The target is a PqqD family peptide modification chaperone from an Actinomycetes bacterium, possibly a single domain of it: MNTWKADDIPAASRQAAVAGEYGRYALLNLGDLAAPPLILRDTAGQLWELIDGRRTVSELVGVVADLFGVEAEDVEGRVVEFLGELEALGLVSAA

The starting binder is a nanobody of 117 residues: QVQLAESGGGLVQPGGSLRLSCSASGGFEDFDFLGWYRQAPGKQRELVASIIDLLRPITNYADSVKGRFTISRDNVEKRVYLEMNNLKPEDTAVYYCNAKSFRANYWGQGTQVTVSS

Structure prediction before any mutation:
Amino acid sequence: MNTWKADDIPAASRQAAVAGEYGRYALLNLGDLAAPPLILRDTAGQLWELIDGRRTVSELVGVVADLFGVEAEDVEGRVVEFLGELEALGLVSAA
Amino acid sequence: QVQLAESGGGLVQPGGSLRLSCSASGGFEDFDFLGWYRQAPGKQRELVASIIDLLRPITNYADSVKGRFTISRDNVEKRVYLEMNNLKPEDTAVYYCNAKSFRANYWGQGTQVTVSS
Repeated sequence: MNTWKADDIPAASRQAAVAGEYGRYALLNLGDLAAPPLILRDTAGQLWELIDGRRTVSELVGVVADLFGVEAEDVEGRVVEFLGELEALGLVSAA
Repeated sequence: QVQLAESGGGLVQPGGSLRLSCSASGGFEDFDFLGWYRQAPGKQRELVASIIDLLRPITNYADSVKGRFTISRDNVEKRVYLEMNNLKPEDTAVYYCNAKSFRANYWGQGTQVTVSS
């Protein structure tokens, strides 16, 4: 899927192995073990914690907007791109 | 504590160019969000250009400035730039540099850009 929509609910892929805590994570796609682990820190790490199969894209956008003190429209595109990047790496899918 | 300082503002004729610069003593590598805002008299402050670094840094622009403005970051020089081309009277504003992480939000004092014939 090329574009995540506001009502979609992202979740960690069944193939994703995760190590870490408190906004610092190493992620590995078990379906592609030749790829290096992805390291998420800072806001990206905090976003990963919220990708729990219970929050919509719209809710994730709202959290990022609040963190940066900006309007949702200012960050919506970047959050959607982030989810698309994780999906392309096999780390996130729709719940 | 981080102190941001803007420079490069001034008076320019329509169609002209300016390059704004923002410096920080510790550099910009620790921030997830780098932005240029502007505020014209009697108007709300608006985000003009941003670099948002989640997996990788990606730039975004307000529709009113796309194709004319370019934001960039130079980690060696510890600066963020806003290159403004084909300036219009509507671009007249105080421009502010902003750097954010989930733990911190810093603003510069602003630099005046005036586009007038």

The site is largely helical. It includes the target's Thr43, Ala44 and Gln46, a hydrophobic patch at Phe68 and neighboring loop residue Val70, and a helix bearing Arg78, Glu81, Phe82 and Glu85. Strand residues Leu38 and Leu40 and loop residue Asp42 lie alongside. The nanobody approaches with its three binding loops, CDR1, CDR2 and CDR3. Residues are numbered sequentially along each chain, without an antibody numbering scheme.

Every structure and binding change described here is a computational prediction, not an experimental observation. Each variant is made from the running best and compared with it.

What happens on changing the binder's isoleucine 52 to tryptophan in CDR2 and phenylalanine 102 to tyrosine in CDR3?

Result: The calculation disfavors the pair, and the starting design stays. Trp52 reaches the target's Phe68 and Val75 but loses the backbone hydrogen bond to Arg78, while Tyr102 keeps the target's Gln46 and leaves Asp42. The binder's Phe33 and Lys100 also lose interactions with the Phe68 patch. The large indole may displace these neighbors, though neither replacement is isolated.

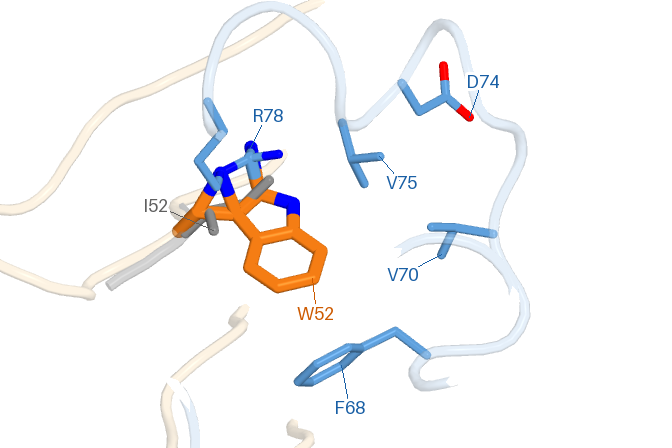
Isoleucine 52 to tryptophan near the target's Phe68, Val75 and Arg78, with the old side chain gray, the new one orange and target residues blue. Throughout, dashed lines are the polar contacts of just the one model drawn; the description keeps to bonds found in a majority of the models.

How does phenylalanine 33 to leucine, in the binder's CDR1, fare?

Result: It is predicted to be severely damaging and is dropped. Phe33 rests against the target's Phe68 and Val70; with leucine, the model finds no reliable placement for the binder. This patch probably needs the reach and flat face of an aromatic ring.

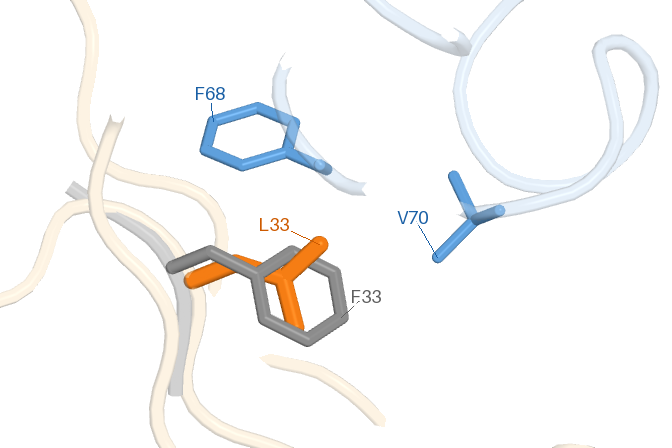
Phenylalanine 33 to leucine, with the target's Phe68 and Val70.

What is the effect of leucine 55 to alanine in CDR2?

Result: The replacement is predicted to be tolerated, with no real gain, so leucine stays. Leu55 touches the target's Leu38, Leu40, Phe82, Glu85 and Leu86, whereas alanine retains only Phe82. Losing so much contact at so little cost suggests that hydrophobic bulk matters little here.

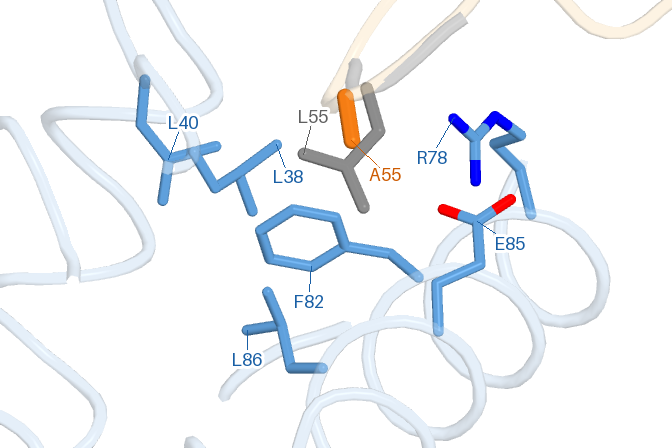
Leucine 55 to alanine, with the target's Leu38, Leu40, Phe82, Glu85 and Leu86.

What follows from isoleucine 58 to glutamine, also in CDR2?

Result: The calculation is essentially indifferent, and the running best is unchanged. Glutamine still lies against the target's Arg78 and adds a hydrogen bond to Glu81. The binder's Arg103 gains a salt bridge with the target's Asp42, but the binder's Ile52 loses its backbone bond to Arg78. These gains and losses may cancel.

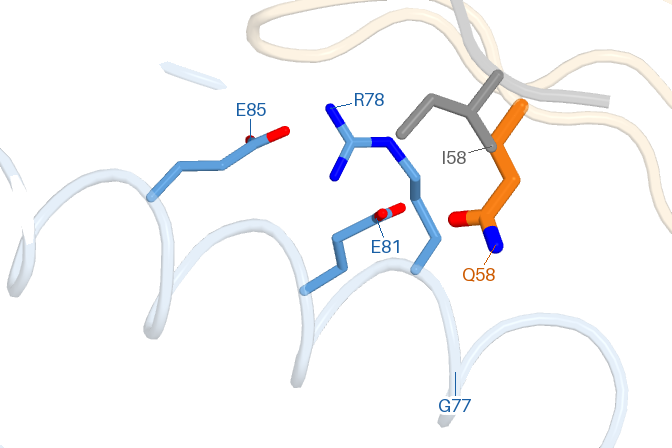
Isoleucine 58 to glutamine, with the target's Arg78, Glu81 and Glu85.

How does CDR2 respond to leucine 54 to tryptophan together with isoleucine 58 to valine?

Result: The pair is favored by the calculation and becomes the running best. Leu54 sits among the target's Thr43, Ala44, Arg78 and Phe82. Tryptophan extends to the target's Leu47, Val64, Phe68 and Val79, and hydrogen-bonds to Thr43. Val58 keeps the target's Arg78 and adds Glu81. An indole plausibly fills this hydrophobic pocket more completely while offering a polar NH, but the two replacements share the credit.

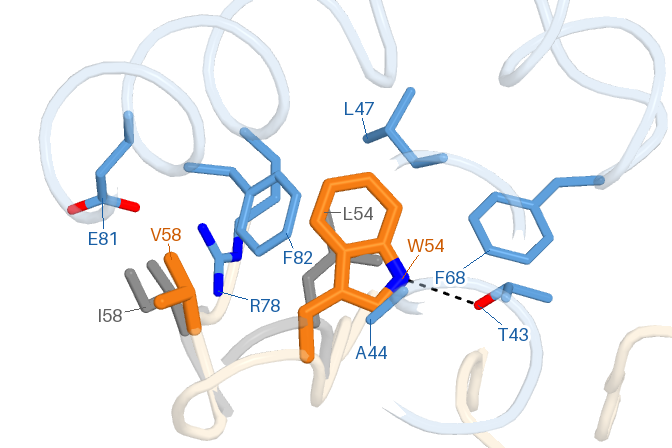
Leucine 54 to tryptophan and isoleucine 58 to valine, with the target's Thr43, Ala44, Leu47, Phe68, Arg78, Glu81 and Phe82.

What comes of changing the binder's isoleucine 52 to glutamine and phenylalanine 102 to glutamine?

Result: This variant is predicted to be damaging and is set aside. Gln52 hydrogen-bonds to the backbone of the target's Asp74 but leaves Phe68. Gln102 hydrogen-bonds to the target's Gln46, giving up Leu67 and the backbone bond to Asp42. The binder's Trp54 also loses its bond to the target's Thr43. The new polar interactions apparently fail to repay these losses, though either replacement could be responsible.

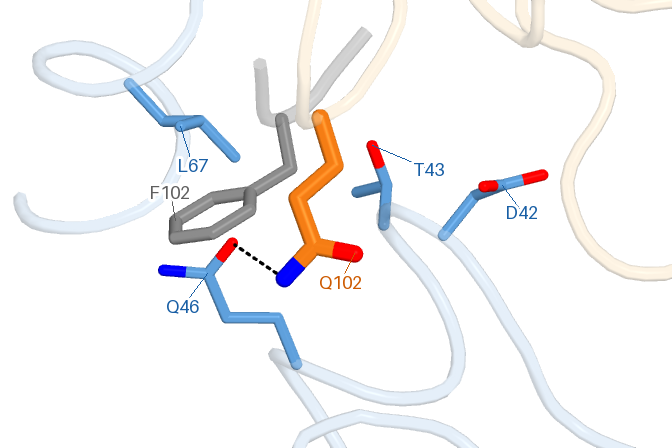
Phenylalanine 102 to glutamine, with the target's Asp42, Thr43, Gln46 and Leu67.

In CDR1, what does aspartate 32 to asparagine do?

Result: The calculation disfavors it, so aspartate remains. Asp32 hydrogen-bonds to the side chain and backbone of the target's Thr43, close to the like-charged Asp42. Asparagine removes that repulsion and keeps the bonds, so the contacts do not explain the loss. A carboxylate may simply be the better hydrogen-bond acceptor here.

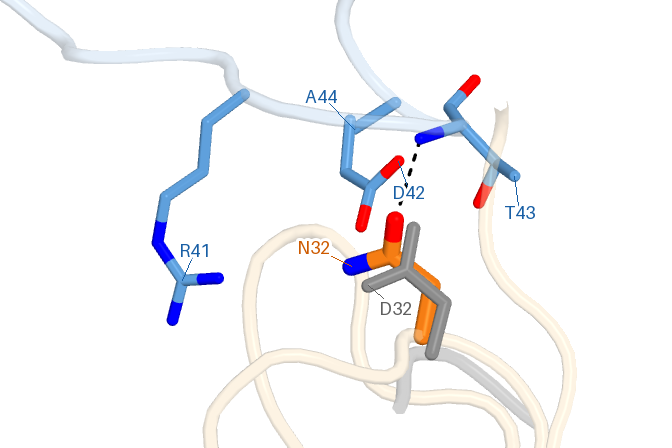
Aspartate 32 to asparagine, with the target's Arg41, Asp42, Thr43 and Ala44.

How do isoleucine 52 to valine and arginine 56 to aspartate fare together in CDR2?

Result: They are strongly disfavored by the calculation and are discarded. No trustworthy complex emerges. In the running best, Ile52 touches the target's Phe68 and Arg78, and Arg56 forms salt bridges with the target's Glu81 and Glu85. Aspartate would face those glutamates with a like charge, a likely problem, although the shorter valine may contribute.

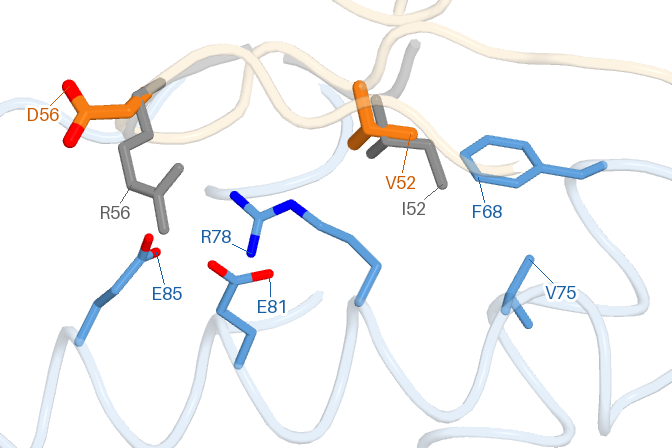
Isoleucine 52 to valine and arginine 56 to aspartate, with the target's Phe68, Arg78, Glu81 and Glu85.

What about the binder's arginine 56 to tyrosine?

Result: The prediction is that it is damaging, and arginine is kept. Tyrosine hydrogen-bonds to the target's Glu81 and Glu85, but the salt bridges and the backbone bond to Arg78 disappear. A neutral donor seems a poor substitute for a positive charge beside these acids.

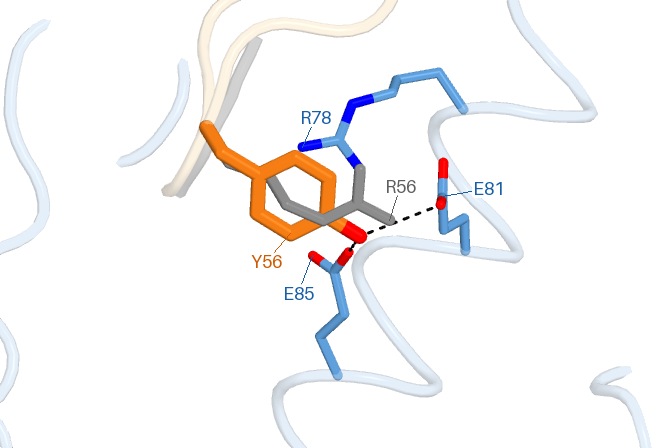
Arginine 56 to tyrosine, with the target's Arg78, Glu81 and Glu85.

What happens with aspartate 32 to tyrosine in CDR1?

Result: The calculation disfavors it heavily, and it is dropped. The binder can no longer be positioned with confidence. A bulky ring probably cannot reproduce the compact hydrogen bonding between aspartate and the target's Thr43.

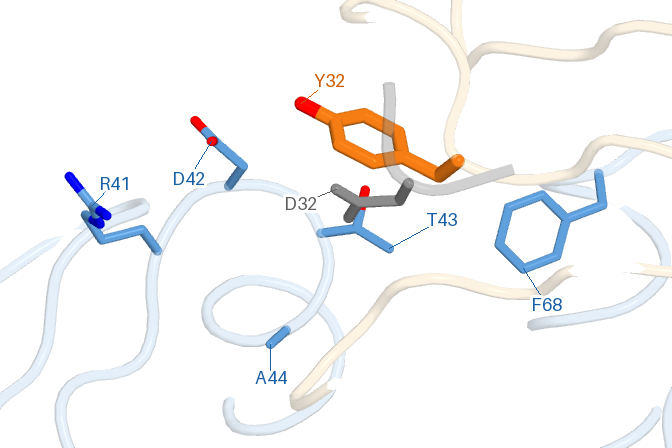
Aspartate 32 to tyrosine, with the target's Asp42, Thr43 and Phe68.

How does phenylalanine 102 to methionine affect CDR3?

Result: The replacement is predicted to be advantageous and joins the running best. Methionine keeps the backbone bond to the target's Asp42 and the contacts with Asp42 and Gln46, while losing Leu67. No new contact accounts for the gain. A flexible, nonpolar chain may fit this surface more comfortably than a rigid ring.

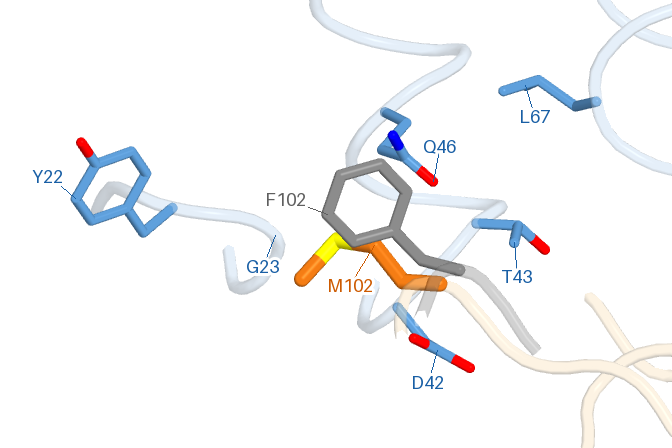
Phenylalanine 102 to methionine, with the target's Asp42, Thr43, Gln46 and Leu67.

Next door in CDR3, what does serine 101 to lysine do?

Result: It is disfavored by the calculation, so serine stays. Ser101 only grazes the target's Asp42 and Thr43, and lysine finds no lasting partner despite the nearby acid. The binder's Asp32 loses close contact with both residues, and its Ile52 leaves the target's Phe68. The longer chain may disturb the neighboring loops.

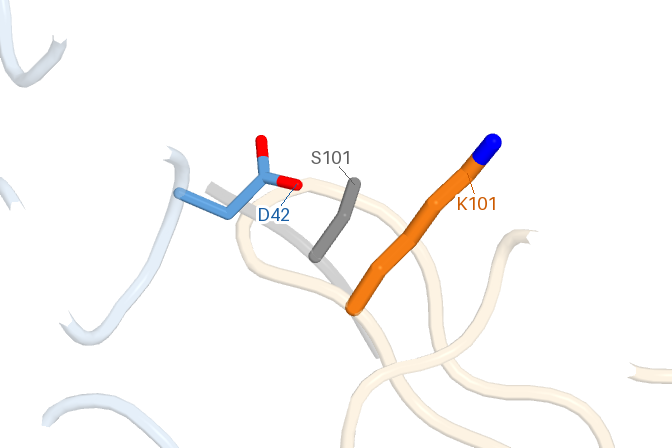
Serine 101 to lysine, with the target's Asp42.

What is the outcome of the binder's isoleucine 52 to methionine combined with serine 101 to glutamine?

Result: This combination is predicted to be very damaging and is not kept. Met52 trades the target's Phe68 for Val75, while Gln101 merely brushes Asp42. The binder's Trp54 loses its hydrogen bond to the target's Thr43 and its contact with Ala44. That suggests poorer seating in the pocket, without showing which replacement causes it.

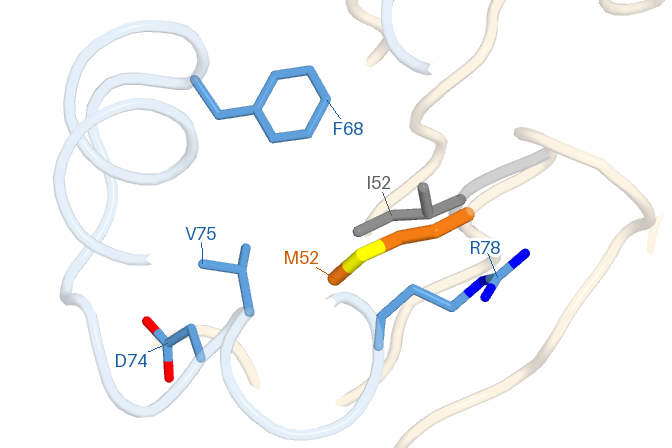
Isoleucine 52 to methionine, with the target's Phe68, Val75 and Arg78.

With Met102 now in the binder, how does aspartate 32 to tyrosine fare?

Result: Again the calculation strongly disfavors it, and aspartate is retained. This time a complex is modelled, in which tyrosine lies against the target's Arg41 and Asp42 and hydrogen-bonds to Arg41. Its position no longer bonds to the target's Thr43, supporting the inference that this anchor is hard to replace.

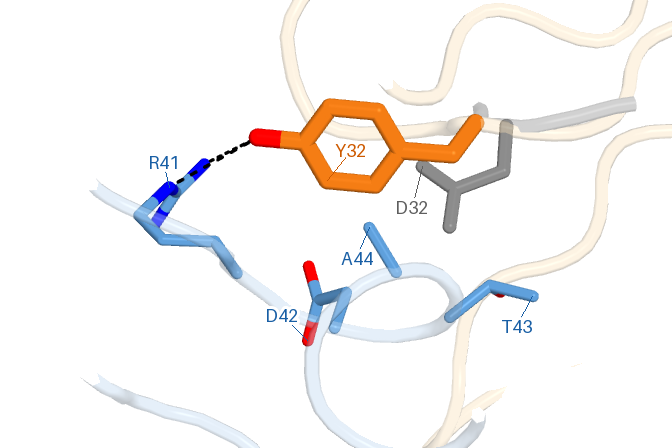
Aspartate 32 to tyrosine, with the target's Arg41, Asp42 and Thr43.

What does leucine 55 to asparagine do in CDR2?

Result: The calculation favors it, and it is carried into the running best. Asparagine keeps contact with the target's Leu38 and Phe82, releases Leu40, and hydrogen-bonds to Arg78 and Glu85. The binder's Met102 also gains contact with the target's Thr43 and Leu67. Since alanine is tolerated here, the likely lesson is that bulk is dispensable while a small amide can engage the charged rim.

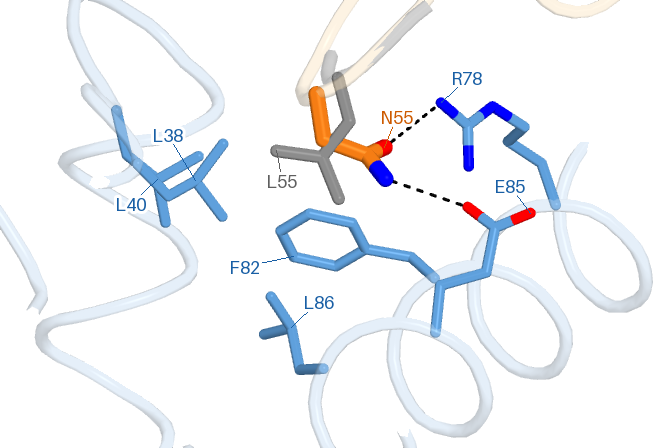
Leucine 55 to asparagine, with the target's Leu38, Leu40, Arg78, Phe82 and Glu85.

How does the binder respond to isoleucine 52 to leucine?

Result: A severely damaging effect is predicted, and isoleucine stays. Leucine still touches the target's Phe68 and Arg78, but the backbone bonds from binder positions 52 and 56 to Arg78 vanish. So does the bond between the binder's Trp54 and the target's Thr43. The two side chains are isomers, so isoleucine's particular shape probably helps hold CDR2 in place.

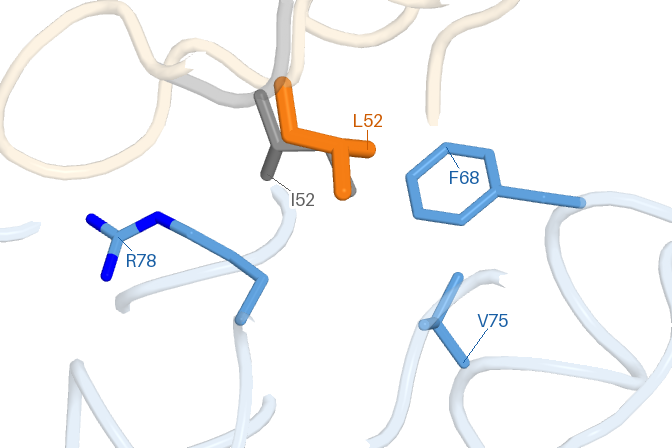
Isoleucine 52 to leucine, with the target's Phe68, Val75 and Arg78.

What follows from serine 101 to methionine in CDR3?

Result: The variant is sharply disfavored by the calculation and is discarded. Methionine makes fuller contact with the target's Asp42, but the binder's Met102 loses its backbone bond to that residue and the binder's Asp32 loses close contact with it. The binder's Phe33 also leaves the target's Val70. As with lysine and glutamine, a longer side chain here may unsettle its neighbors.

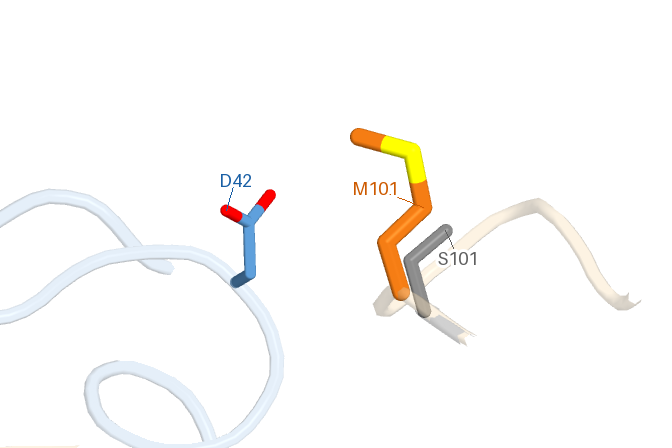
Serine 101 to methionine, with the target's Asp42.

What happens when phenylalanine 33 to leucine in CDR1 accompanies lysine 100 to glutamate in CDR3?

Result: The pair is predicted to be highly damaging, leaving the running best unchanged. The model yields no dependable binding arrangement. Lys100 lies against the target's Phe68 and hydrogen-bonds to its backbone, which a glutamate side chain is unlikely to do. However, Leu33 alone has the same effect in the starting design, so the cost of glutamate is unknown.

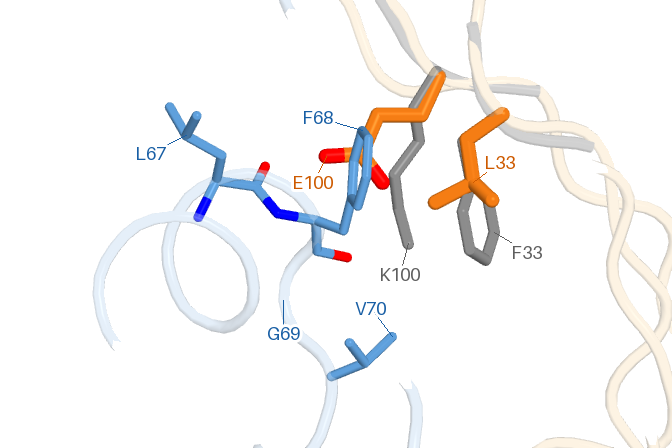
Lysine 100 to glutamate and phenylalanine 33 to leucine, laid onto the earlier design's pose, with the target's Leu67, Phe68, Gly69 and Val70.

The overall best design carries leucine 54 to tryptophan, leucine 55 to asparagine, isoleucine 58 to valine and phenylalanine 102 to methionine. The calculation favors it over the start by a large margin and models its interface confidently.

Its sequence is: QVQLAESGGGLVQPGGSLRLSCSASGGFEDFDFLGWYRQAPGKQRELVASIIDWNRPVTNYADSVKGRFTISRDNVEKRVYLEMNNLKPEDTAVYYCNAKSMRANYWGQGTQVTVSS

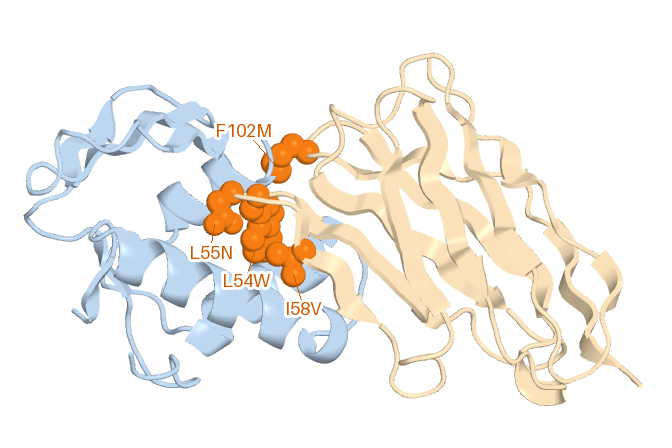
The whole final complex, with the target pale blue, the binder pale orange and side chains that differ from the start as orange spheres.

For this target, the predictions favor a CDR2 that fills the hydrophobic pocket and complements its charged rim. That means tryptophan at binder position 54, supported only in combination with Val58, and a small polar amide at 55 facing the target's Arg78 and Glu85. Binder position 56 calls for a positive charge against the target's Glu81 and Glu85, while 58 appears more permissive.

Around the target's Phe68, the calculation prefers the binder's aromatic Phe33 and precisely shaped Ile52. The binder's Lys100 adds a hydrogen bond there, though it is never varied alone. Near the target's Asp42 and Thr43, the preferred binder residues are aspartate at 32, a small serine at 101 and a flexible, nonpolar methionine at 102.

The predictions argue against neutralizing or enlarging the binder's Asp32, removing the ring at 33, reshaping 52, losing the positive charge at 56 or lengthening 101. A new contact tends not to help when it costs the hydrogen bonds to the target's Thr43 and Arg78.